The target is the C-terminal domain of a NifU-type protein from the Terrabacteria group of bacteria. NifU proteins help assemble iron-sulfur clusters. The binder is a nanobody, a single antibody domain that reaches its target mainly through three loops, CDR1, CDR2 and CDR3. Every structure here, and every effect on binding, is computed by a model that predicts and scores the interface; nothing is measured.

Target sequence: MLLGMFEEPRIHRVEVSFVGTPPARRVERASGVSEVVIEGSTLRCLVCGSFQPFIEALGGHEVVDLTSVPVLSPARRTSPPVPRSGGDDDT

Starting nanobody: QVQLQESGGGLVQAGGSLRLSCAASGQTSSIYAMGWFRQAPGKEREFVALIILKIGATYYADSVQGRFTISRDNAETTVYLQMNSLKPEDTAVYYCAAGRLRRFPSEDYYDYWGQGTQVTVSS

Backbone model:
Amino acid sequence: MLLGMFEEPRIHRVEVSFVGTPPARRVERASGVSEVVIEGSTLRCLVCGSFQPFIEALGGHEVVDLTSVPVLSPARRTSPPVPRSGGDDDT
Amino acid sequence: QVQLQESGGGLVQAGGSLRLSCAASGQTSSIYAMGWFRQAPGKEREFVALIILKIGATYYADSVQGRFTISRDNAETTVYLQMNSLKPEDTAVYYCAAGRLRRFPSEDYYDYWGQGTQVTVSS
Repeated sequence: MLLGMFEEPRIHRVEVSFVGTPPARRVERASGVSEVVIEGSTLRCLVCGSFQPFIEALGGHEVVDLTSVPVLSPARRTSPPVPRSGGDDDT
Repeated sequence: QVQLQESGGGLVQAGGSLRLSCAASGQTSSIYAMGWFRQAPGKEREFVALIILKIGATYYADSVQGRFTISRDNAETTVYLQMNSLKPEDTAVYYCAAGRLRRFPSEDYYDYWGQGTQVTVSS
């Protein structure tokens, strides 16, 4: 199998607005997804590589809007630590 | 309102390739996703592929993954389906669909449909 033509590790920051409760567990389990944060009906995460598992995790849920931006190259020589917000998961 | 026009269907031998096009016209700024469905005689219409126009993300049915590629034209609201390694079971009428992404791969969430283009793969 020649799967190497799709091996470029691209990372996107993704935000999805739902009608109702976001499918947090399904999204957290999707391959390539990390850093899932839920705020009300909005889910934010990172998607590395293919969007296929992420889109599959949205199945059965009604989406109002979906946006993404590519994460800029980490080739910057020095990045200050990103301060964590003091918040927990919404609960 | 949006109108969809498919083209590129035809007769091809098994193992061959074919490229379908779907051009959207009208109020296309409201389209969030475009995709392809197909229906063989005596079967239910089935999902093939979609692309989310704003971000370029793609999703494929298992039966076509690795053989079919959906892509878009950035200048126009046009999508393409490149179909490689075609098999007789790919024979179907292929429909372009467009709408807002809600639940997929369900056809119930596509607002606009083309008239279909026939693809026939001979053994």

Residues are numbered sequentially along each chain. The target site begins on a helix with Phe51, Gln52, Ile55, Glu56 and Leu58, turns through a loop from Gly59 to Val63, and ends on a strand from Val64 to Ser68. It is a greasy surface dotted with acids: Glu56, Glu62 and Asp65.

In the starting model, CDR2 covers the helix and strand. Binder Ile55 packs against target Phe51, Leu66, Thr67 and Ser68, while Tyr59 lies on Gln52, Ile55 and Glu56. Binder Ile52, Lys54 and Ala57 add smaller contacts, and the backbone of Tyr60 hydrogen-bonds to Gln52. CDR3 handles the loop: Arg102 forms a salt bridge with Glu62, Arg103 hydrogen-bonds to the backbone of Gly60, and Phe104 packs on Ile55. This design is the first incumbent.

The first variant carries K54R + I55L, neighbours in CDR2. It ranks far worse, and the incumbent stays. Lys54 had packed on target Thr67, and Ile55 on Phe51, Leu66, Thr67 and Ser68. The model finds no reliable pose for the variant, so its new contacts cannot be read. Both edits are conservative in charge or greasiness, and nothing here separates them.

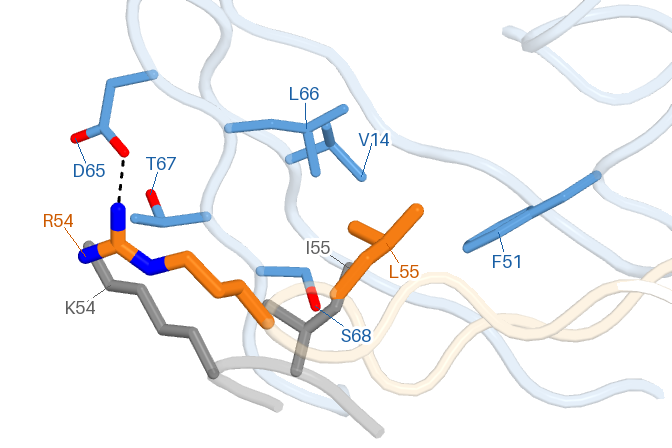
Close-up of K54R and I55L, with the old side chains gray, the new ones orange and the target's residues, including Phe51, Asp65, Leu66 and Thr67, blue. Dashes in these pictures mark polar contacts in a single prediction; the text goes by what most predictions agree on, which may be fewer bonds.

Next comes R103I + P105W, both in CDR3. The modelled interface improves, and this variant becomes the incumbent. Arg103 gives up its hydrogen bond to the Gly60 backbone, and Ile103 packs on Val63 and Leu66 instead. Pro105 had no steady contact; Trp105 covers Ile55, Glu56 and Gly59. The likely gain is greasy surface meeting greasy surface, though the two edits share the credit.

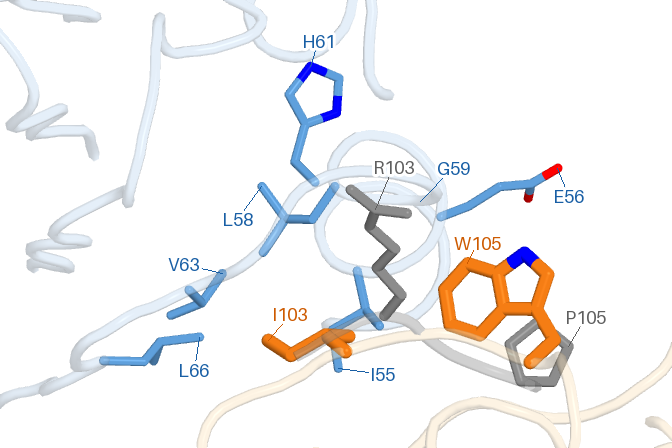
Close-up of R103I and P105W beside target residues Ile55, Glu56, Gly59, Val63 and Leu66.

A variant with Y32F in CDR1, T58R in CDR2 and R102Y in CDR3 ranks worse, so the incumbent stays. Tyr32 had hydrogen-bonded to the backbone of Leu66; Phe32 only packs there. Residue 58 makes slight contact before and after. Tyr102 still packs on Glu62 and adds a hydrogen bond to it, but gives up arginine's positive charge. The contacts do not show which edit matters.

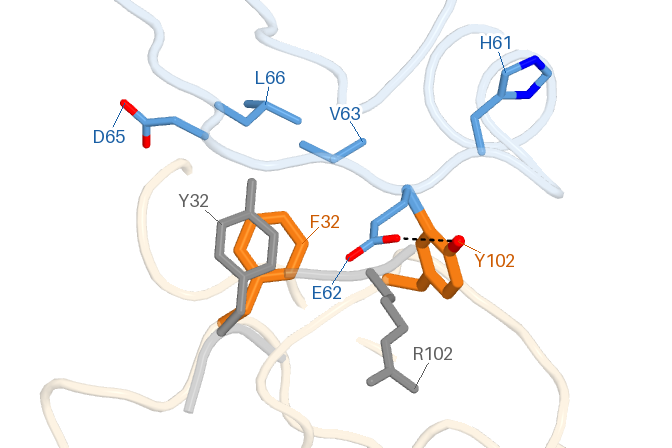
Close-up of Y32F and R102Y near target residues Glu62, Val63, Asp65 and Leu66.

The next variant joins Y32L in CDR1 to I103D in CDR3. It is predicted to impair binding, and the incumbent is kept. Leu32 packs on Val63, Val64 and Asp65 in place of tyrosine's hydrogen bond. Ile103 had packed on Val63 and Leu66, whereas Asp103 only grazes Gly60, and the neighbouring Phe104 loses its hold on Gly60, His61 and Glu62. A small charged side chain probably cannot replace isoleucine's greasy packing in this setting.

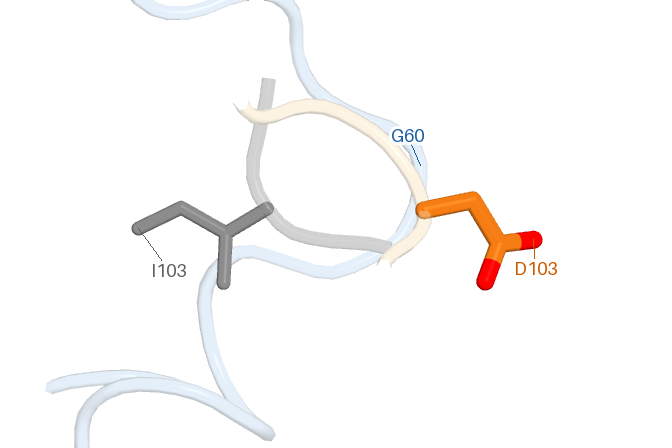
Close-up of I103D near target Gly60, with the old binder laid onto the new pose.

T58R + Y59L changes two adjacent CDR2 residues. This variant ranks far lower, leaving the incumbent in place. Thr58 had only brushed the helix, but Tyr59 had packed on Gln52, Ile55 and Glu56. No trustworthy pose emerges for the variant. Leucine lacks tyrosine's ring and hydroxyl, a plausible part of the loss, but T58R came with it.

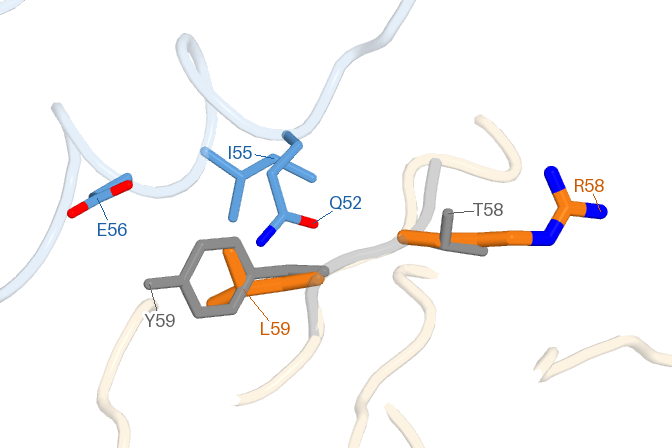
Close-up of T58R and Y59L near target Gln52, Ile55 and Glu56, with the variant laid onto the earlier design's pose.

Y32L returns, now with R102K and F104P in CDR3. The variant ranks better and becomes the incumbent. Leu32 packs on Val63, giving up the hydrogen bond to the Leu66 backbone. Lys102 keeps a positive charge beside Glu62 and gains a backbone-to-backbone hydrogen bond with Gly60. Phe104 had packed across Gly59 to Glu62, while Pro104 scarcely meets Ile55. The improvement therefore comes despite lost packing at 104, and it belongs to the three edits jointly.

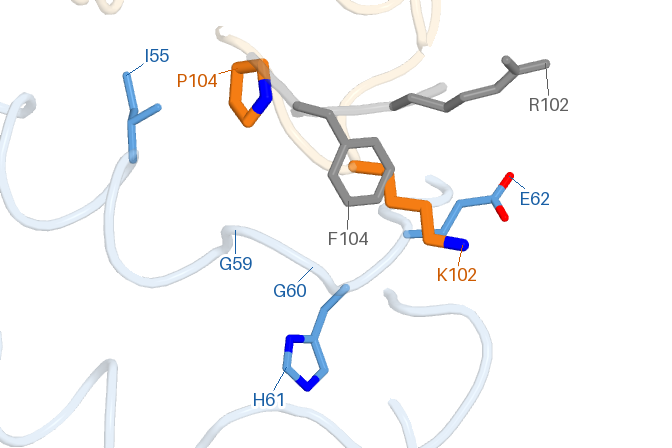
Close-up of R102K and F104P near target Ile55, Gly59, Gly60, His61 and Glu62.

K54L in CDR2 is then combined with R100K and L101F in CDR3. The result is predicted to be severely harmful, and the incumbent stands. In it, Lys54 forms a salt bridge with Asp65, Arg100 touches Glu62 lightly, and Leu101 packs on Val63 while its backbone hydrogen-bonds to that residue's backbone. The variant has no dependable pose. Leucine at 54 cannot carry the charge that pairs with Asp65, which may contribute.

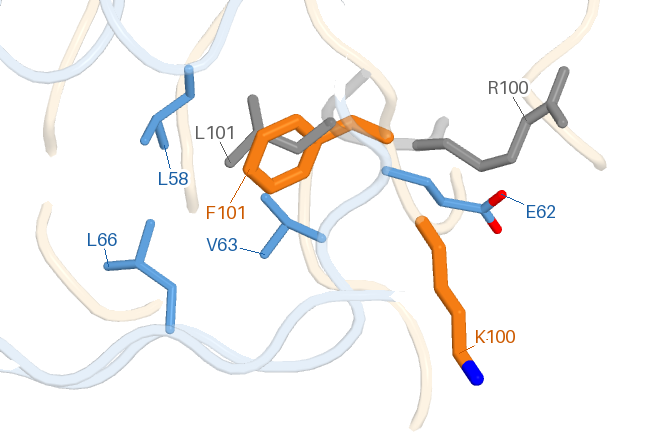
Close-up of R100K and L101F near target Leu58, Glu62, Val63 and Leu66.

Y59W in CDR2 is paired with P104Y in CDR3. The modelled interface deteriorates sharply, so the incumbent remains. Tyr59 had packed on Gln52, Ile55 and Glu56 and hydrogen-bonded to Glu56; Pro104 had barely met Ile55. The new pose is too uncertain to interpret. Tryptophan keeps an aromatic ring but is bulkier and lacks the hydroxyl, which perhaps suits this spot less well.

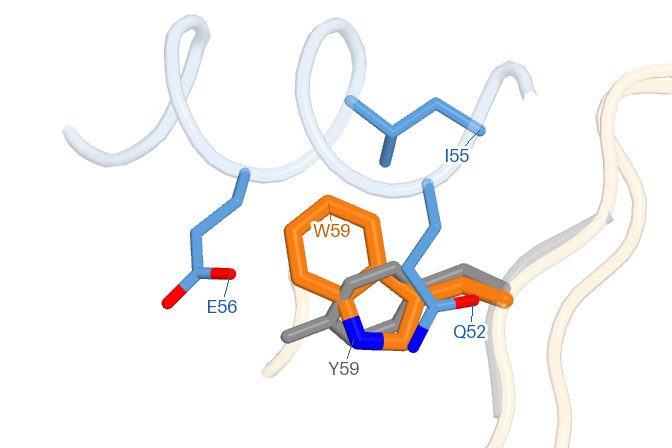
Close-up of Y59W near target Gln52, Ile55 and Glu56, with the variant laid onto the earlier design's pose.

K102L + W105Q alters two CDR3 positions. It ranks lower than the incumbent, which is retained. Lys102 had packed on Gly60 and Glu62; Leu102 turns to Val63, and Leu101 loses its own contacts there. Trp105 had packed on Glu56 and Gly59, but Gln105 finds no steady partner. Losing a positive charge near Glu62 and a broad aromatic surface are both reasonable suspects.

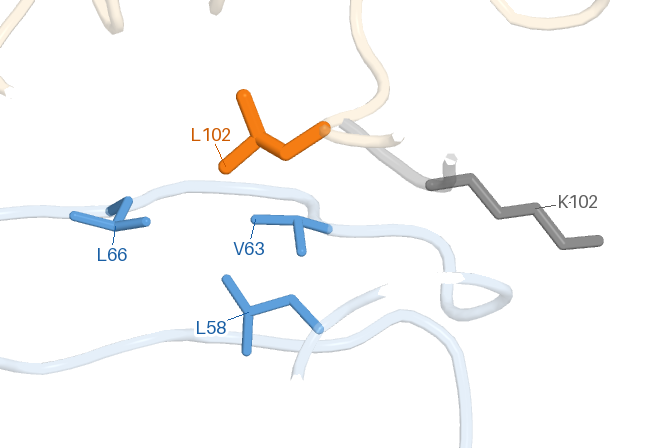
Close-up of K102L near target Leu58, Val63 and Leu66, with the old binder laid onto the new pose.

R100G + L101R, side by side in CDR3, is predicted to impair binding, and the incumbent holds. Arg100's faint contact with Glu62 disappears. Leu101 had both packed on and hydrogen-bonded to Val63, whereas Arg101 just skims Val63 and Val64. Lys102 gains a salt bridge with Glu62 but loses Gly60. A charged side chain is probably a poor substitute for leucine against valine.

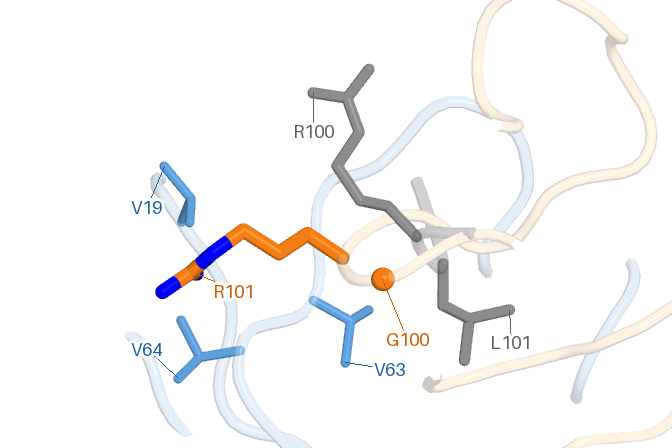
Close-up of R100G and L101R near target Val19, Val63 and Val64, with the old binder laid onto the new pose.

I52V and A57R in CDR2 join L101Y in CDR3. The variant ranks far worse, and the incumbent is unchanged. Ile52 had packed on Ile55 and Leu66, Ala57 on Phe51, and Leu101 on Val63. With no convincing pose, the share of each edit is unknown, though a long, charged arginine may fit badly where small alanine meets Phe51.

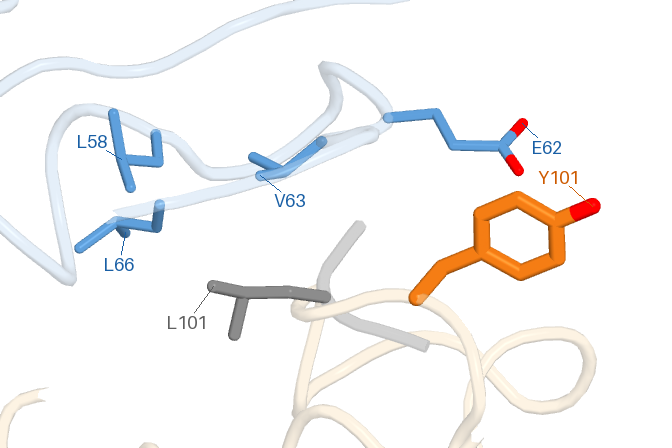
Close-up of L101Y near target Leu58, Glu62, Val63 and Leu66, with the variant laid onto the earlier design's pose.

L32F, Y59L and L101V touch all three loops at once. Together they are predicted to be very harmful, so the incumbent stays. Phe32 keeps Val63 and adds Leu66. Leu59 still packs on Gln52, Ile55 and Glu56 but loses the hydrogen bond to Glu56. Val101 keeps the backbone bond to Val63 but packs on Glu62 instead. The missing tyrosine hydroxyl is one likely cost.

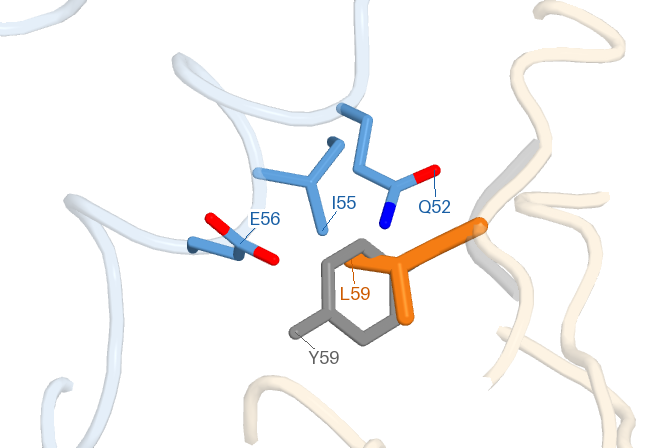
Close-up of Y59L near target Gln52, Ile55 and Glu56.

I103D is tried again in CDR3, this time with D108E. The modelled interface improves, and the variant becomes the incumbent. Ile103 had by now been packing only on Gly60; the Asp103 side chain hydrogen-bonds to that glycine's backbone. Residue 108 has no steady target contact either way. Trp105 regains Ile55 and Leu101 adds Leu66, while Lys102 loses Gly60. The contacts point towards Asp103, but no variant isolates it.

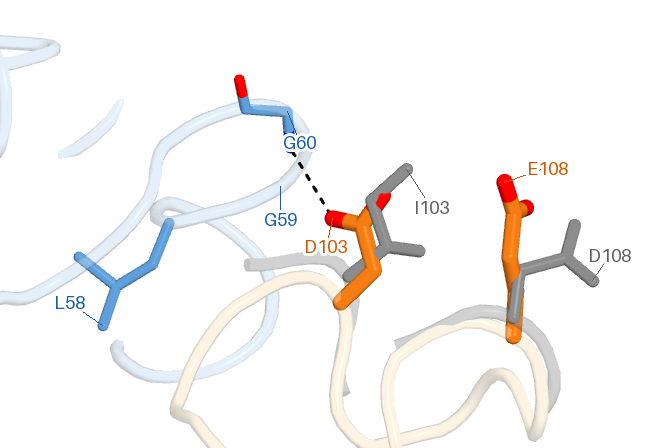
Close-up of I103D and D108E near target Leu58, Gly59 and Gly60.

K54Y and T58L in CDR2 are combined with R100M in CDR3. This ranks far below the incumbent, which is kept. Lys54 had its salt bridge with Asp65, while Thr58 and Arg100 made only light contacts. The variant's pose is unreliable. Tyrosine, being uncharged, cannot restore that salt bridge, a probable part of the damage.

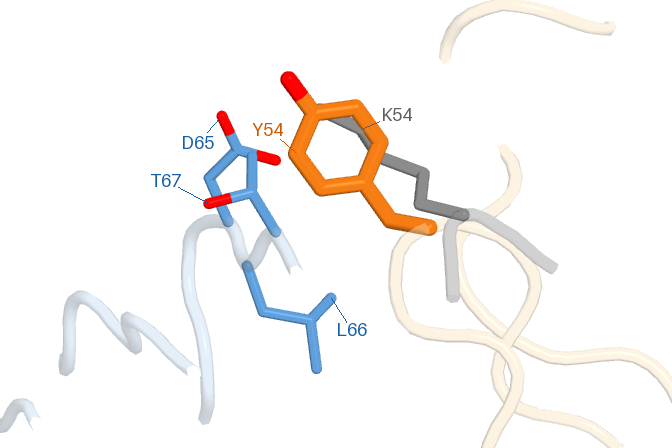
Close-up of K54Y near target Asp65, Leu66 and Thr67, with the variant laid onto the earlier design's pose.

L101R + W105L follows in CDR3. Predicted binding is badly impaired, and the incumbent survives. Leu101 had packed on Val63 and Leu66 and held Val63 by its backbone; Arg101 packs on Val64 alone. Leu105 keeps Ile55 and Glu56 but loses Gly59. Swapping a greasy side chain for a charged one, and a large aromatic for a smaller side chain, plausibly costs packing.

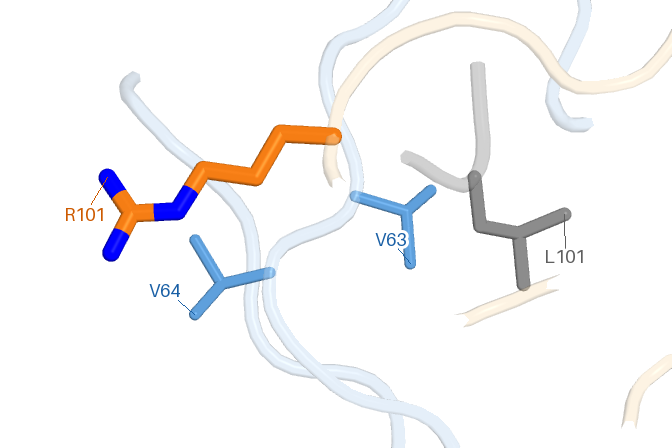
Close-up of L101R near target Val63 and Val64, with the old binder laid onto the new pose.

A57F + Y59Q reshapes CDR2. It ranks far worse, and the incumbent stays. Phe57 gains ground, packing on Gln52 and Ile55 as well as Phe51, but Gln59 barely reaches Gln52. The whole pose shifts, and binder Ile52 and Ile55 lose contacts on the strand. Glutamine is polar but has no aromatic ring, so it probably cannot do tyrosine's job.

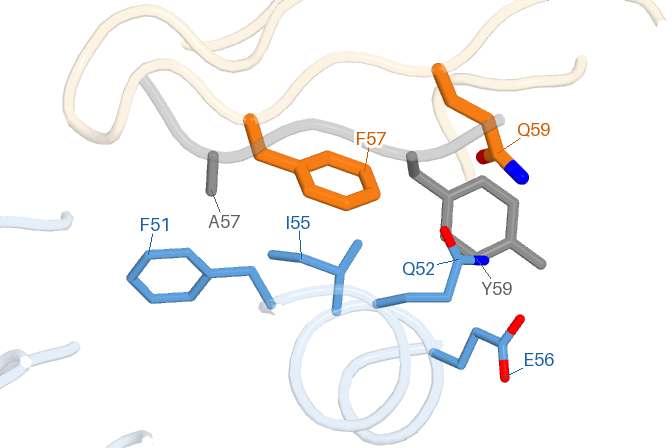
Close-up of A57F and Y59Q near target Phe51, Gln52, Ile55 and Glu56.

I55T in CDR2 is paired with L101I in CDR3. The variant is predicted to be strongly harmful, so the incumbent is retained. Ile55 had packed on Leu66, Thr67 and Ser68, and Leu101 on Val63 and Leu66. No secure pose replaces them. Threonine is smaller and more polar than isoleucine, which may weaken the greasy contact.

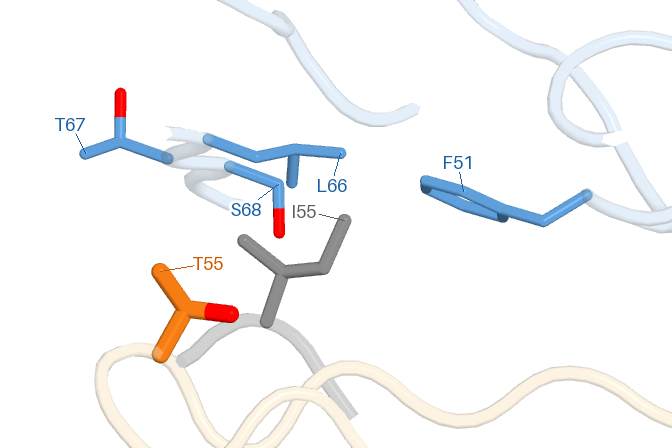
Close-up of I55T near target Phe51, Leu66, Thr67 and Ser68.

The overall best is therefore the variant that introduced I103D + D108E. It ranks far better than the start, with a confidently predicted interface, and differs by Y32L, R102K, R103D, F104P, P105W and D108E.

Best design: QVQLQESGGGLVQAGGSLRLSCAASGQTSSILAMGWFRQAPGKEREFVALIILKIGATYYADSVQGRFTISRDNAETTVYLQMNSLKPEDTAVYYCAAGRLKDPWSEEYYDYWGQGTQVTVSS

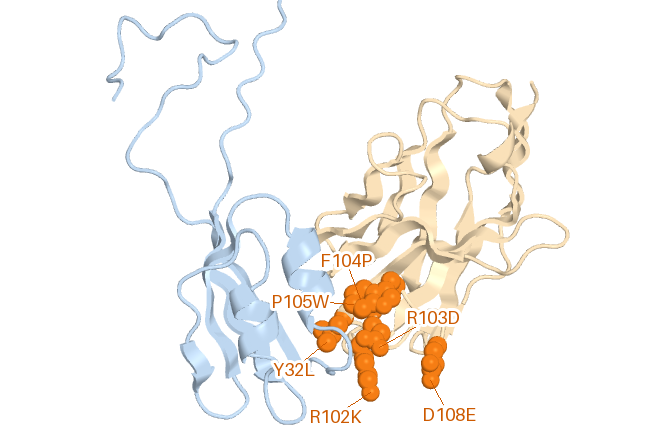
The whole final complex, with the target pale blue, the binder pale orange and the side chains that differ from the start shown as orange spheres.

For this target, the predictions favor a CDR2 that stays largely as it began. Tyr59 offers both a ring for the helix and a hydroxyl; leucine, tryptophan and glutamine each lack one or both, and all appear in variants that rank far worse. Ile55 and Ile52 supply greasy contacts, Ala57 sits small against Phe51, and Lys54 pairs with Asp65. Every variant altering these positions falls well short, but always with other edits, so the individual costs stay uncertain. Even K54R, which keeps the charge, is in a failing pair.

In CDR3, the predictions favor leucine at 101 against Val63 and Leu66, a broad tryptophan at 105, and a positive charge at 102 near Glu62. Replacements at 101, even similar ones such as isoleucine and valine, occur only in losing variants. Position 103 depends on its surroundings: aspartate accompanies a loss when isoleucine is packing on Val63 and Leu66, and a gain once it can hydrogen-bond to the Gly60 backbone. Leucine at 32 likewise appears in both a losing and a winning variant. What to avoid, as far as these predictions go, is charge facing the valines, loss of the aromatic surfaces at 59 and 105, and loss of the positive charges facing Asp65 and Glu62.